# A nanobody against a helix-turn-helix domain

The starting design is a 125-residue nanobody that sits against the helices of a helix-turn-helix type 3 domain protein from Candidatus Magnetomorum sp. HK-1. Every structure and outcome here is a computational prediction, with no experiment behind it.

Target: MTSAQIQYELKRKGVSQKDIAKRCDVSATTISKVINHSMISHRIMKAIANAIDKDYKSVFSDYYENSV

Starting nanobody: QVQLQESGGGLVQAGGSLRLSCAASGRAISLYDIGWFRQAPGKEREFVAAINWLLGDTKYVDSVKGRFTISRDNSKNTVYLEMNSLKPEDTAVYYCGAGRDPDRRWDLEGAYDYWGQGTQVTVSS

Computed backbone of the complex, before any changes:
């Protein structure tokens, strides 16, 4: 998923990047970097995907795999 | 605001299995910790298991480790408690709770702001 798609889904769920940062004990900048594909973190990618009710390998498929 | 509904309780023989469900509804439910507690007649409510929805981390009371498994299904907004090798001492009303405690004190009732009405589990010998 693109950064814009991820941000749309977060807004739909009523979950802010700051909320995720607080629950993960990281900075909001760290969350932003992972959403924008600027940083790789398995833990944070899973958290973002769980916040939007999607599989993390599907959300971040460009990193994990582009095929089924 | 979060609403919780337990289901899946019943009567089972010792050594049997049950799966409890905690159906959650509310905005931003993924930011909550979900915990299972149980209360036998005449006793205080005790911690059983908890899961951090967002991170998937879990905690169990020692007496259920290896027998009980907590999990979540994001597509159904539901947390499950799989209970195997059930014993008569597991007989209780099981409650699920939801909370956003900053210190993540998962084993404390006070860490949870919302509760279900409970489901009865009865284990016969």
């Amino acid at each position: 998923m693109t950064s814009a798609q991820i941000q749309y889904e977060l807004k739909r769920k009523g979950v802010s990047q700051k909320d995720i940062a607080k629950r993960c004990d990281v900075s909001a900048t760290t969350i932003s970097k992972v959403i924008n594909h600027s940083m790789i973190s398995h833990r944070i990618m899973k958290a973002i995907a769980n916040a939007i009710d999607k599989d993390y390998k599907s959300v971040f498929s460009d990193y994990y795999e582009n095929s089924v | 605001q979060v609403q919780l509904q337990e289901s899946g309780g019943g009567l089972v023989q010792a050594g049997g299995s049950l799966r409890l469900s905690c159906a959650a509804s509310g905005r931003a439910i993924s930011l909550y910790d979900i915990g299972w507690f149980r209360q036998a007649p005449g006793k205080e409510r005790e911690f059983v298991a908890a899961i951090n929805w967002l991170l998937g981390d879990t905690k169990y009371v020692d007496s259920v480790k290896g027998r009980f498994t907590i999990s979540r299904d994001n597509s159904k907004n539901t947390v499950y408690l799989e209970m195997n090798s059930l014993k008569p001492e597991d007989t209780a009303v099981y409650y699920c709770g939801a909370g956003r405690d900053p210190d993540r004190r998962w084993d404390l009732e006070g860490a949870y702001d919302y509760w279900g009405q409970g489901t009865q589990v009865t284990v016969s010998s």

Numbering is sequential along each chain. CDR1 runs past the target's Lys13 to Val15 loop, CDR2 lies against its Ile20, Cys24, Ala47 and Ala51, and CDR3 reaches its Asp19. All three CDRs meet target Arg23. Each mutant is compared with the parent sequence, meaning the best design so far, and all swaps are in the nanobody.

## The loops around target Arg23

The first mutant combines Leu31Phe, Asn52Phe and Asp101Gln. Leu31 rests on target Val15 and Asp19 and hydrogen-bonds to target Arg23 through its backbone, while Asn52 and Asp101 only graze that arginine. The combination is expected to be a weaker binder. The model cannot place it reliably; the aromatic rings may crowd the site, but no swap is isolated.

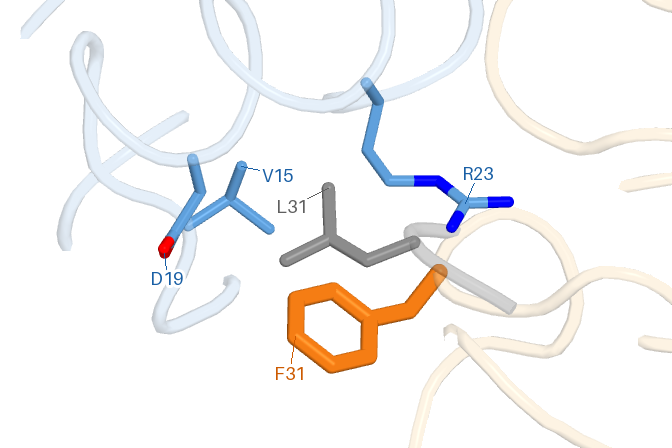
Leu31Phe, overlaid on the parent's pose near target Val15, Asp19 and Arg23, with the old side chain gray, the new one orange and target residues blue. Throughout, dashed lines are the polar contacts of just the one model drawn; the description keeps to bonds found in a majority of the models.

Next come Arg27Asn, Tyr32Phe and Leu54Lys. Arg27 lies against target Gly14, and Tyr32 brushes target Arg23. Leu54 nestles among target Ile20, Arg23, Ala47 and Ala51, with a backbone hydrogen bond to target Asn50. These swaps are expected to hurt, and no dependable pose emerges. Lysine in a largely nonpolar patch beside an arginine is one plausible cause.

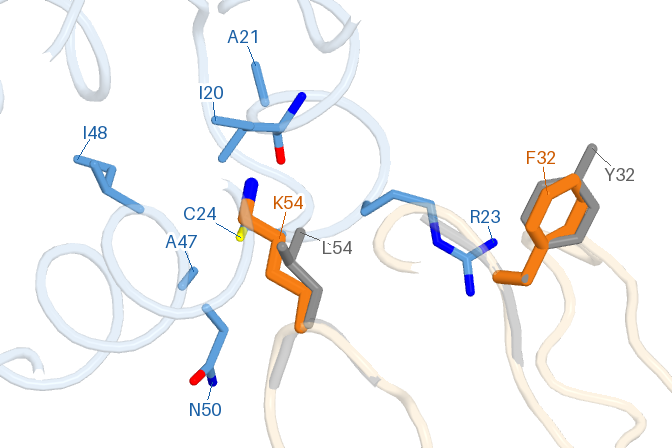
Leu54Lys and Tyr32Phe, overlaid on the parent's pose near target Ile20, Arg23, Cys24, Ala47 and Asn50.

Arg104Asn replaces a CDR3 residue that hydrogen-bonds to the backbone of target Arg23. Predicted binding is about the same, so the parent sequence stays. Asn104 makes no lasting target contact, suggesting that this bond is dispensable.

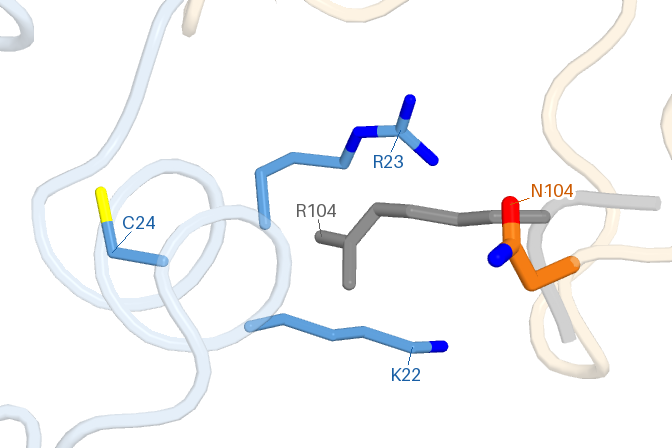
Arg104Asn beside target Lys22, Arg23 and Cys24.

Leu54Asn alone changes the leucine that covers target Ile20, Ala47 and Ala51. The mutant is expected to be a weaker binder, and its placement is uncertain. Asparagine is near leucine in size but polar, so this patch probably needs a hydrophobic partner.

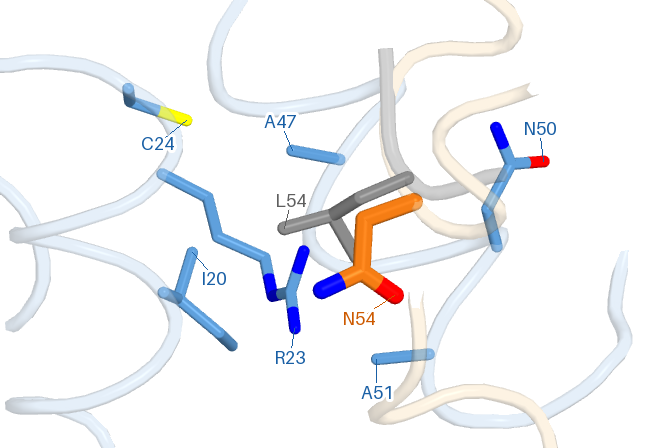
Leu54Asn among target Ile20, Arg23, Cys24, Ala47, Asn50 and Ala51.

Asp33Ala, Gly56Asp and Gly99Ile go in together. Asp33 forms a salt bridge with target Arg23, and neither glycine steadily touches the target. The trio is expected to hurt, with no reliable pose to inspect. Losing the bridge could matter, but so could replacing glycines, which allow backbone shapes that other residues resist.

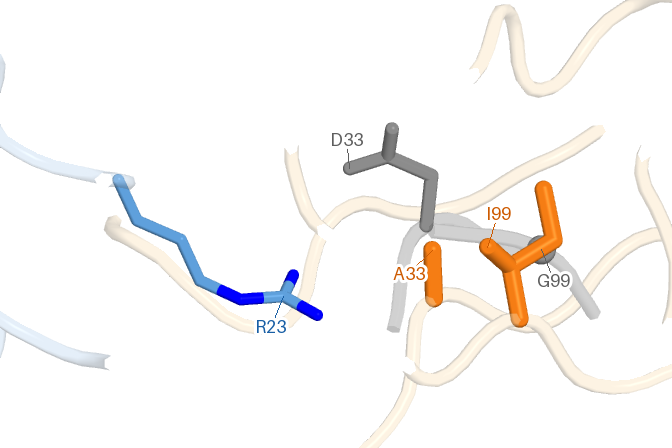
Asp33Ala and Gly99Ile with target Arg23.

## CDR1 and the target's Lys13 to Val15 loop

Ala28Tyr alters a residue whose backbone hydrogen-bonds to the backbone of target Lys13. Weaker binding is expected, and the model finds no convincing arrangement. Tyrosine has the same backbone groups, so its bulk may be what obstructs this close approach.

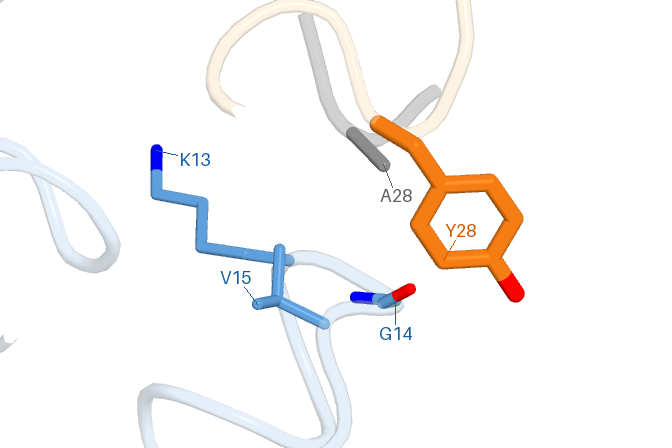
Ala28Tyr, overlaid on the parent's pose beside target Lys13, Gly14 and Val15.

Arg27Leu, Ala28Gln and Ser30Leu change the same stretch. Arg27 and Ala28 meet target Gly14 and Lys13 respectively, while Ser30 lightly touches target Val15, Asn50 and Ala51. This mutant is expected to be a weaker binder and cannot be placed with confidence. Larger side chains at 28 and 30 might not fit, though the effects cannot be separated.

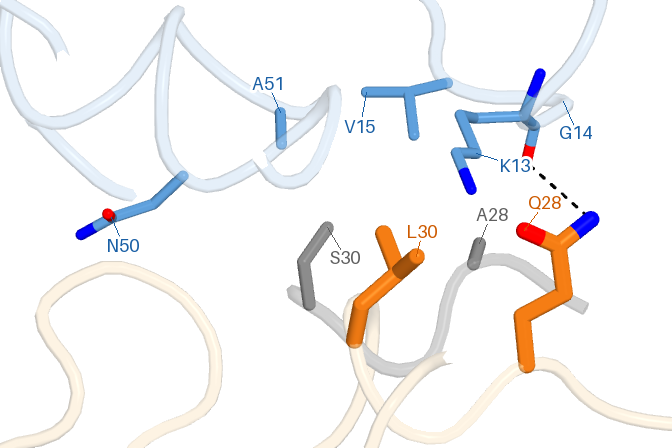
Ser30Leu and Ala28Gln near target Lys13, Gly14, Val15, Asn50 and Ala51.

Tyr32Phe, now alone, removes the hydroxyl from a residue that only skims target Arg23. The swap is expected to hurt, leaving the pose unresolved. So faint a contact does not explain the result; the hydroxyl might support the nanobody's own loops.

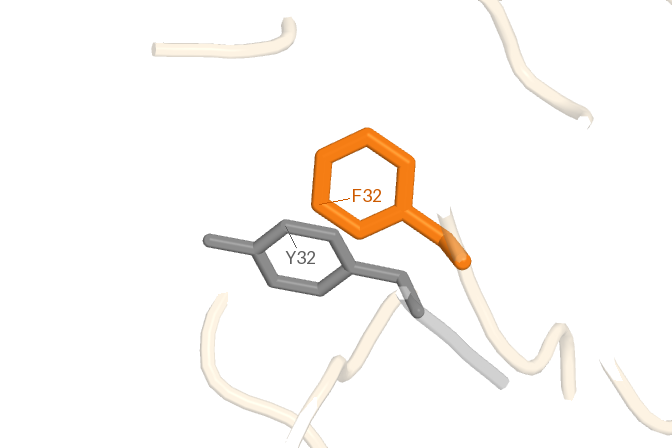
Tyr32Phe, with no target residue close enough to draw.

## CDR2 and the nonpolar patch

Leu55Tyr replaces the leucine resting on target Cys24. The mutant is expected to be a weaker binder. There is no trustworthy pose, but a long, rigid aromatic side chain may fit this spot less well than leucine.

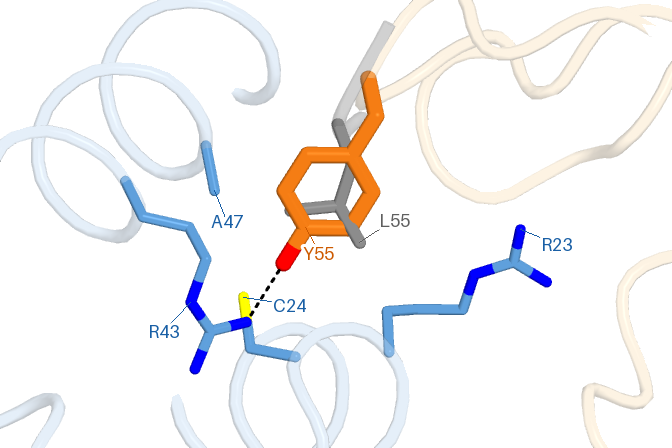
Leu55Tyr near target Arg23, Cys24, Arg43 and Ala47.

Another mutant carries Trp53Gln, Leu54Ile and Arg104Asp. Trp53 grazes target Asn50, Leu54 fills the nonpolar patch, and Arg104 bonds to the backbone of target Arg23. Together the swaps are expected to hurt, and the docking is uncertain. Isoleucine branches closer to the backbone than leucine and may fit differently, but either other swap could be responsible.

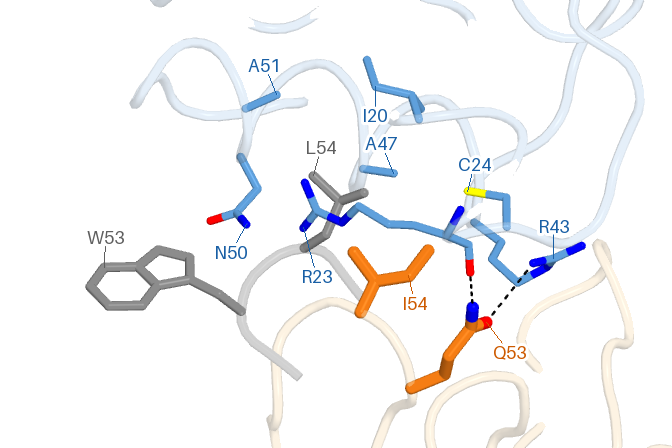
Leu54Ile and Trp53Gln near target Ile20, Arg23, Cys24, Arg43, Ala47, Asn50 and Ala51.

## CDR3 and the surroundings of target Arg23

Arg100Lys changes the salt-bridge partner of target Asp19 while keeping its charge. It is expected to make little difference and is not adopted. Lys100 loses the bridge and just brushes target Arg23, so that ion pair probably contributes little.

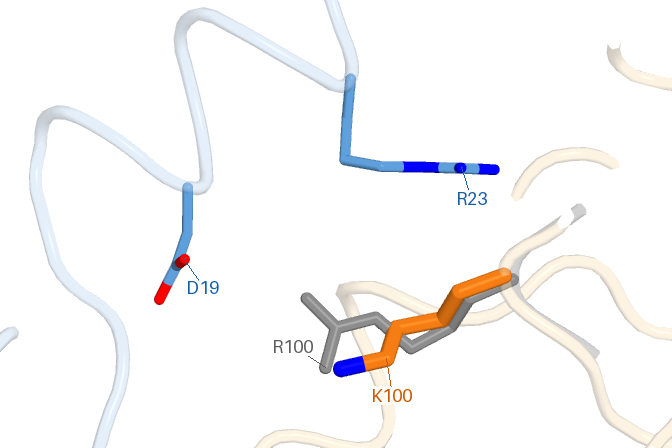
Arg100Lys with target Asp19 and Arg23.

Trp106Pro swaps a CDR3 residue with no steady target contact. The mutant is expected to be a stronger binder and becomes the parent sequence. Pro106 also stays clear of the target, so any benefit is presumably indirect, perhaps from proline restricting the loop's shape.

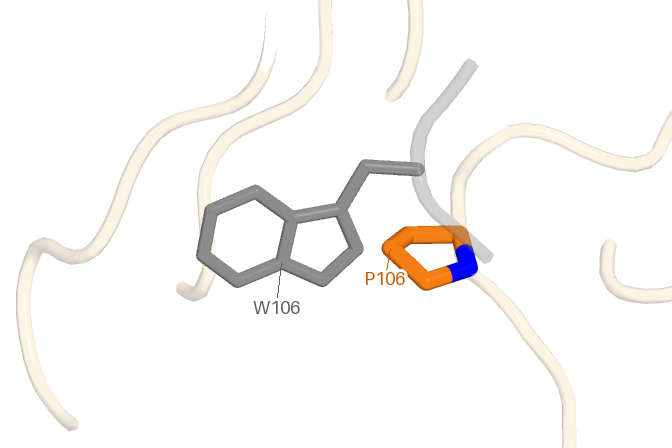
Trp106Pro, with no target residue close enough to draw.

On this parent, Asp33Thr replaces the aspartate that pairs with target Arg23. The swap is expected to hurt, and no reliable pose is found. Neutral threonine cannot form the salt bridge, which may matter in this background.

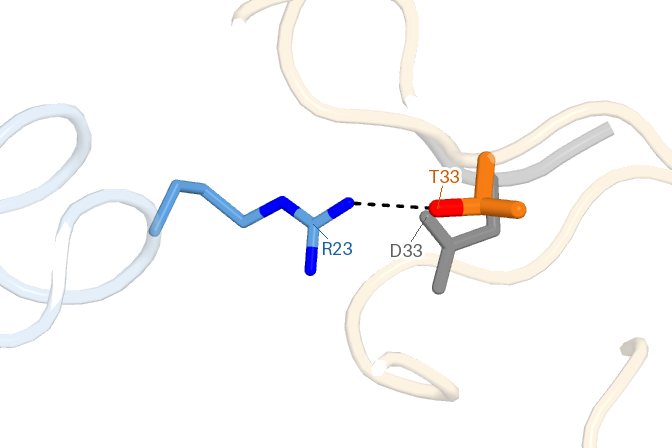
Asp33Thr beside target Arg23.

Leu55Tyr is tried again with Pro106 present, replacing the same contact with target Cys24. This mutant is expected to be a much weaker binder. Its placement is again uncertain, and the repeat strengthens the inference that tyrosine fits poorly here.

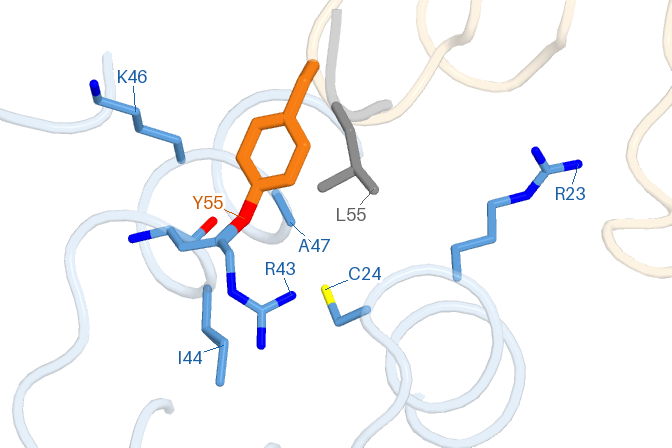
Leu55Tyr near target Arg23, Cys24, Arg43, Ile44, Lys46 and Ala47.

## The rim and center of the interface

Ile29Leu, Trp53Leu and Gly110Ser arrive together. Ile29 and Gly110 have no steady target contact, and Trp53 only skims target Asn50. The set is expected to help greatly, and all three swaps are carried forward.

Leu29 and Ser110 remain off the target, and Leu53 still grazes its Asn50. That asparagine gains a hydrogen bond from the nanobody's framework Lys76 and loses side-chain packing from Leu54. These small shifts hardly explain so large a gain. The loops may settle better, but no single swap can be credited.

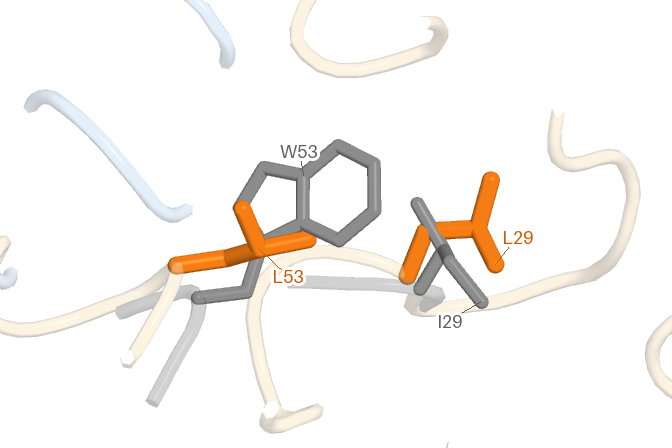
Trp53Leu and Ile29Leu, with no target residue close enough to draw.

Asp33Thr is then made in the new parent sequence, where Asp33 still forms its salt bridge with target Arg23. This time the mutant is expected to be a stronger binder, and it is kept.

Thr33 has no steady target contact, but the nanobody's Leu31 and Pro102 now press against target Arg23. Its Arg100 gives up target Asp19 and sits close to Arg23 despite their like charges. Packing may be replacing ion pairing around this arginine. Since the same swap was predicted to hurt earlier, its effect appears to depend on the three intervening swaps.

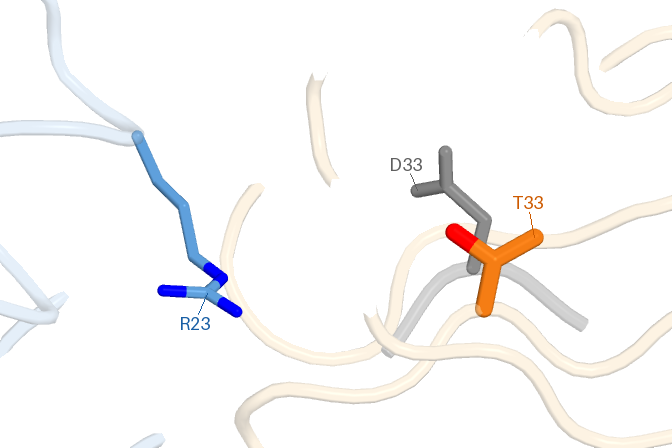
Asp33Thr with target Arg23.

## The resulting complex

The best design carries Ile29Leu, Asp33Thr, Trp53Leu, Trp106Pro and Gly110Ser. It is expected to be a much stronger binder than the start, and its interface is modelled with confidence.

Final nanobody: QVQLQESGGGLVQAGGSLRLSCAASGRALSLYTIGWFRQAPGKEREFVAAINLLLGDTKYVDSVKGRFTISRDNSKNTVYLEMNSLKPEDTAVYYCGAGRDPDRRPDLESAYDYWGQGTQVTVSS

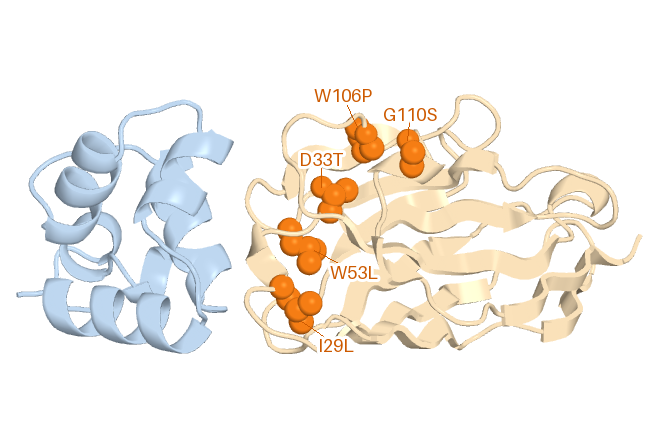
The whole final complex, with the target pale blue, the nanobody pale orange and side chains that differ from the start as orange spheres.

## What this target wants from a binder

The predictions favor hydrophobic contacts around target Arg23, supported by backbone hydrogen bonds. Nanobody Leu54 covers target Ile20, Arg23, Ala47 and Ala51 and bonds to Asn50. Nanobody Leu31 covers target Val15, Asp19 and Arg23, and Pro102 rests on target Lys22 and Arg23. Small residues appear to suit CDR1, where Ala28 pairs with the backbone of target Lys13 and Ser30 sits against target Ala51.

Acidic nanobody Asp103 pairs with target Lys22, and basic Arg72 with target Asp53, though neither was varied. The original side-chain bonds from nanobody Arg100 and Arg104 look dispensable. At position 33, the predictions favor aspartate before the swaps at 29, 53 and 110, and threonine afterward.

They disfavor polar side chains at nanobody position 54, tyrosine at 28 or 55, and phenylalanine at 32. They also favor attention to loop residues just off the interface, since none of the five retained swaps makes more than a glancing contact with the target.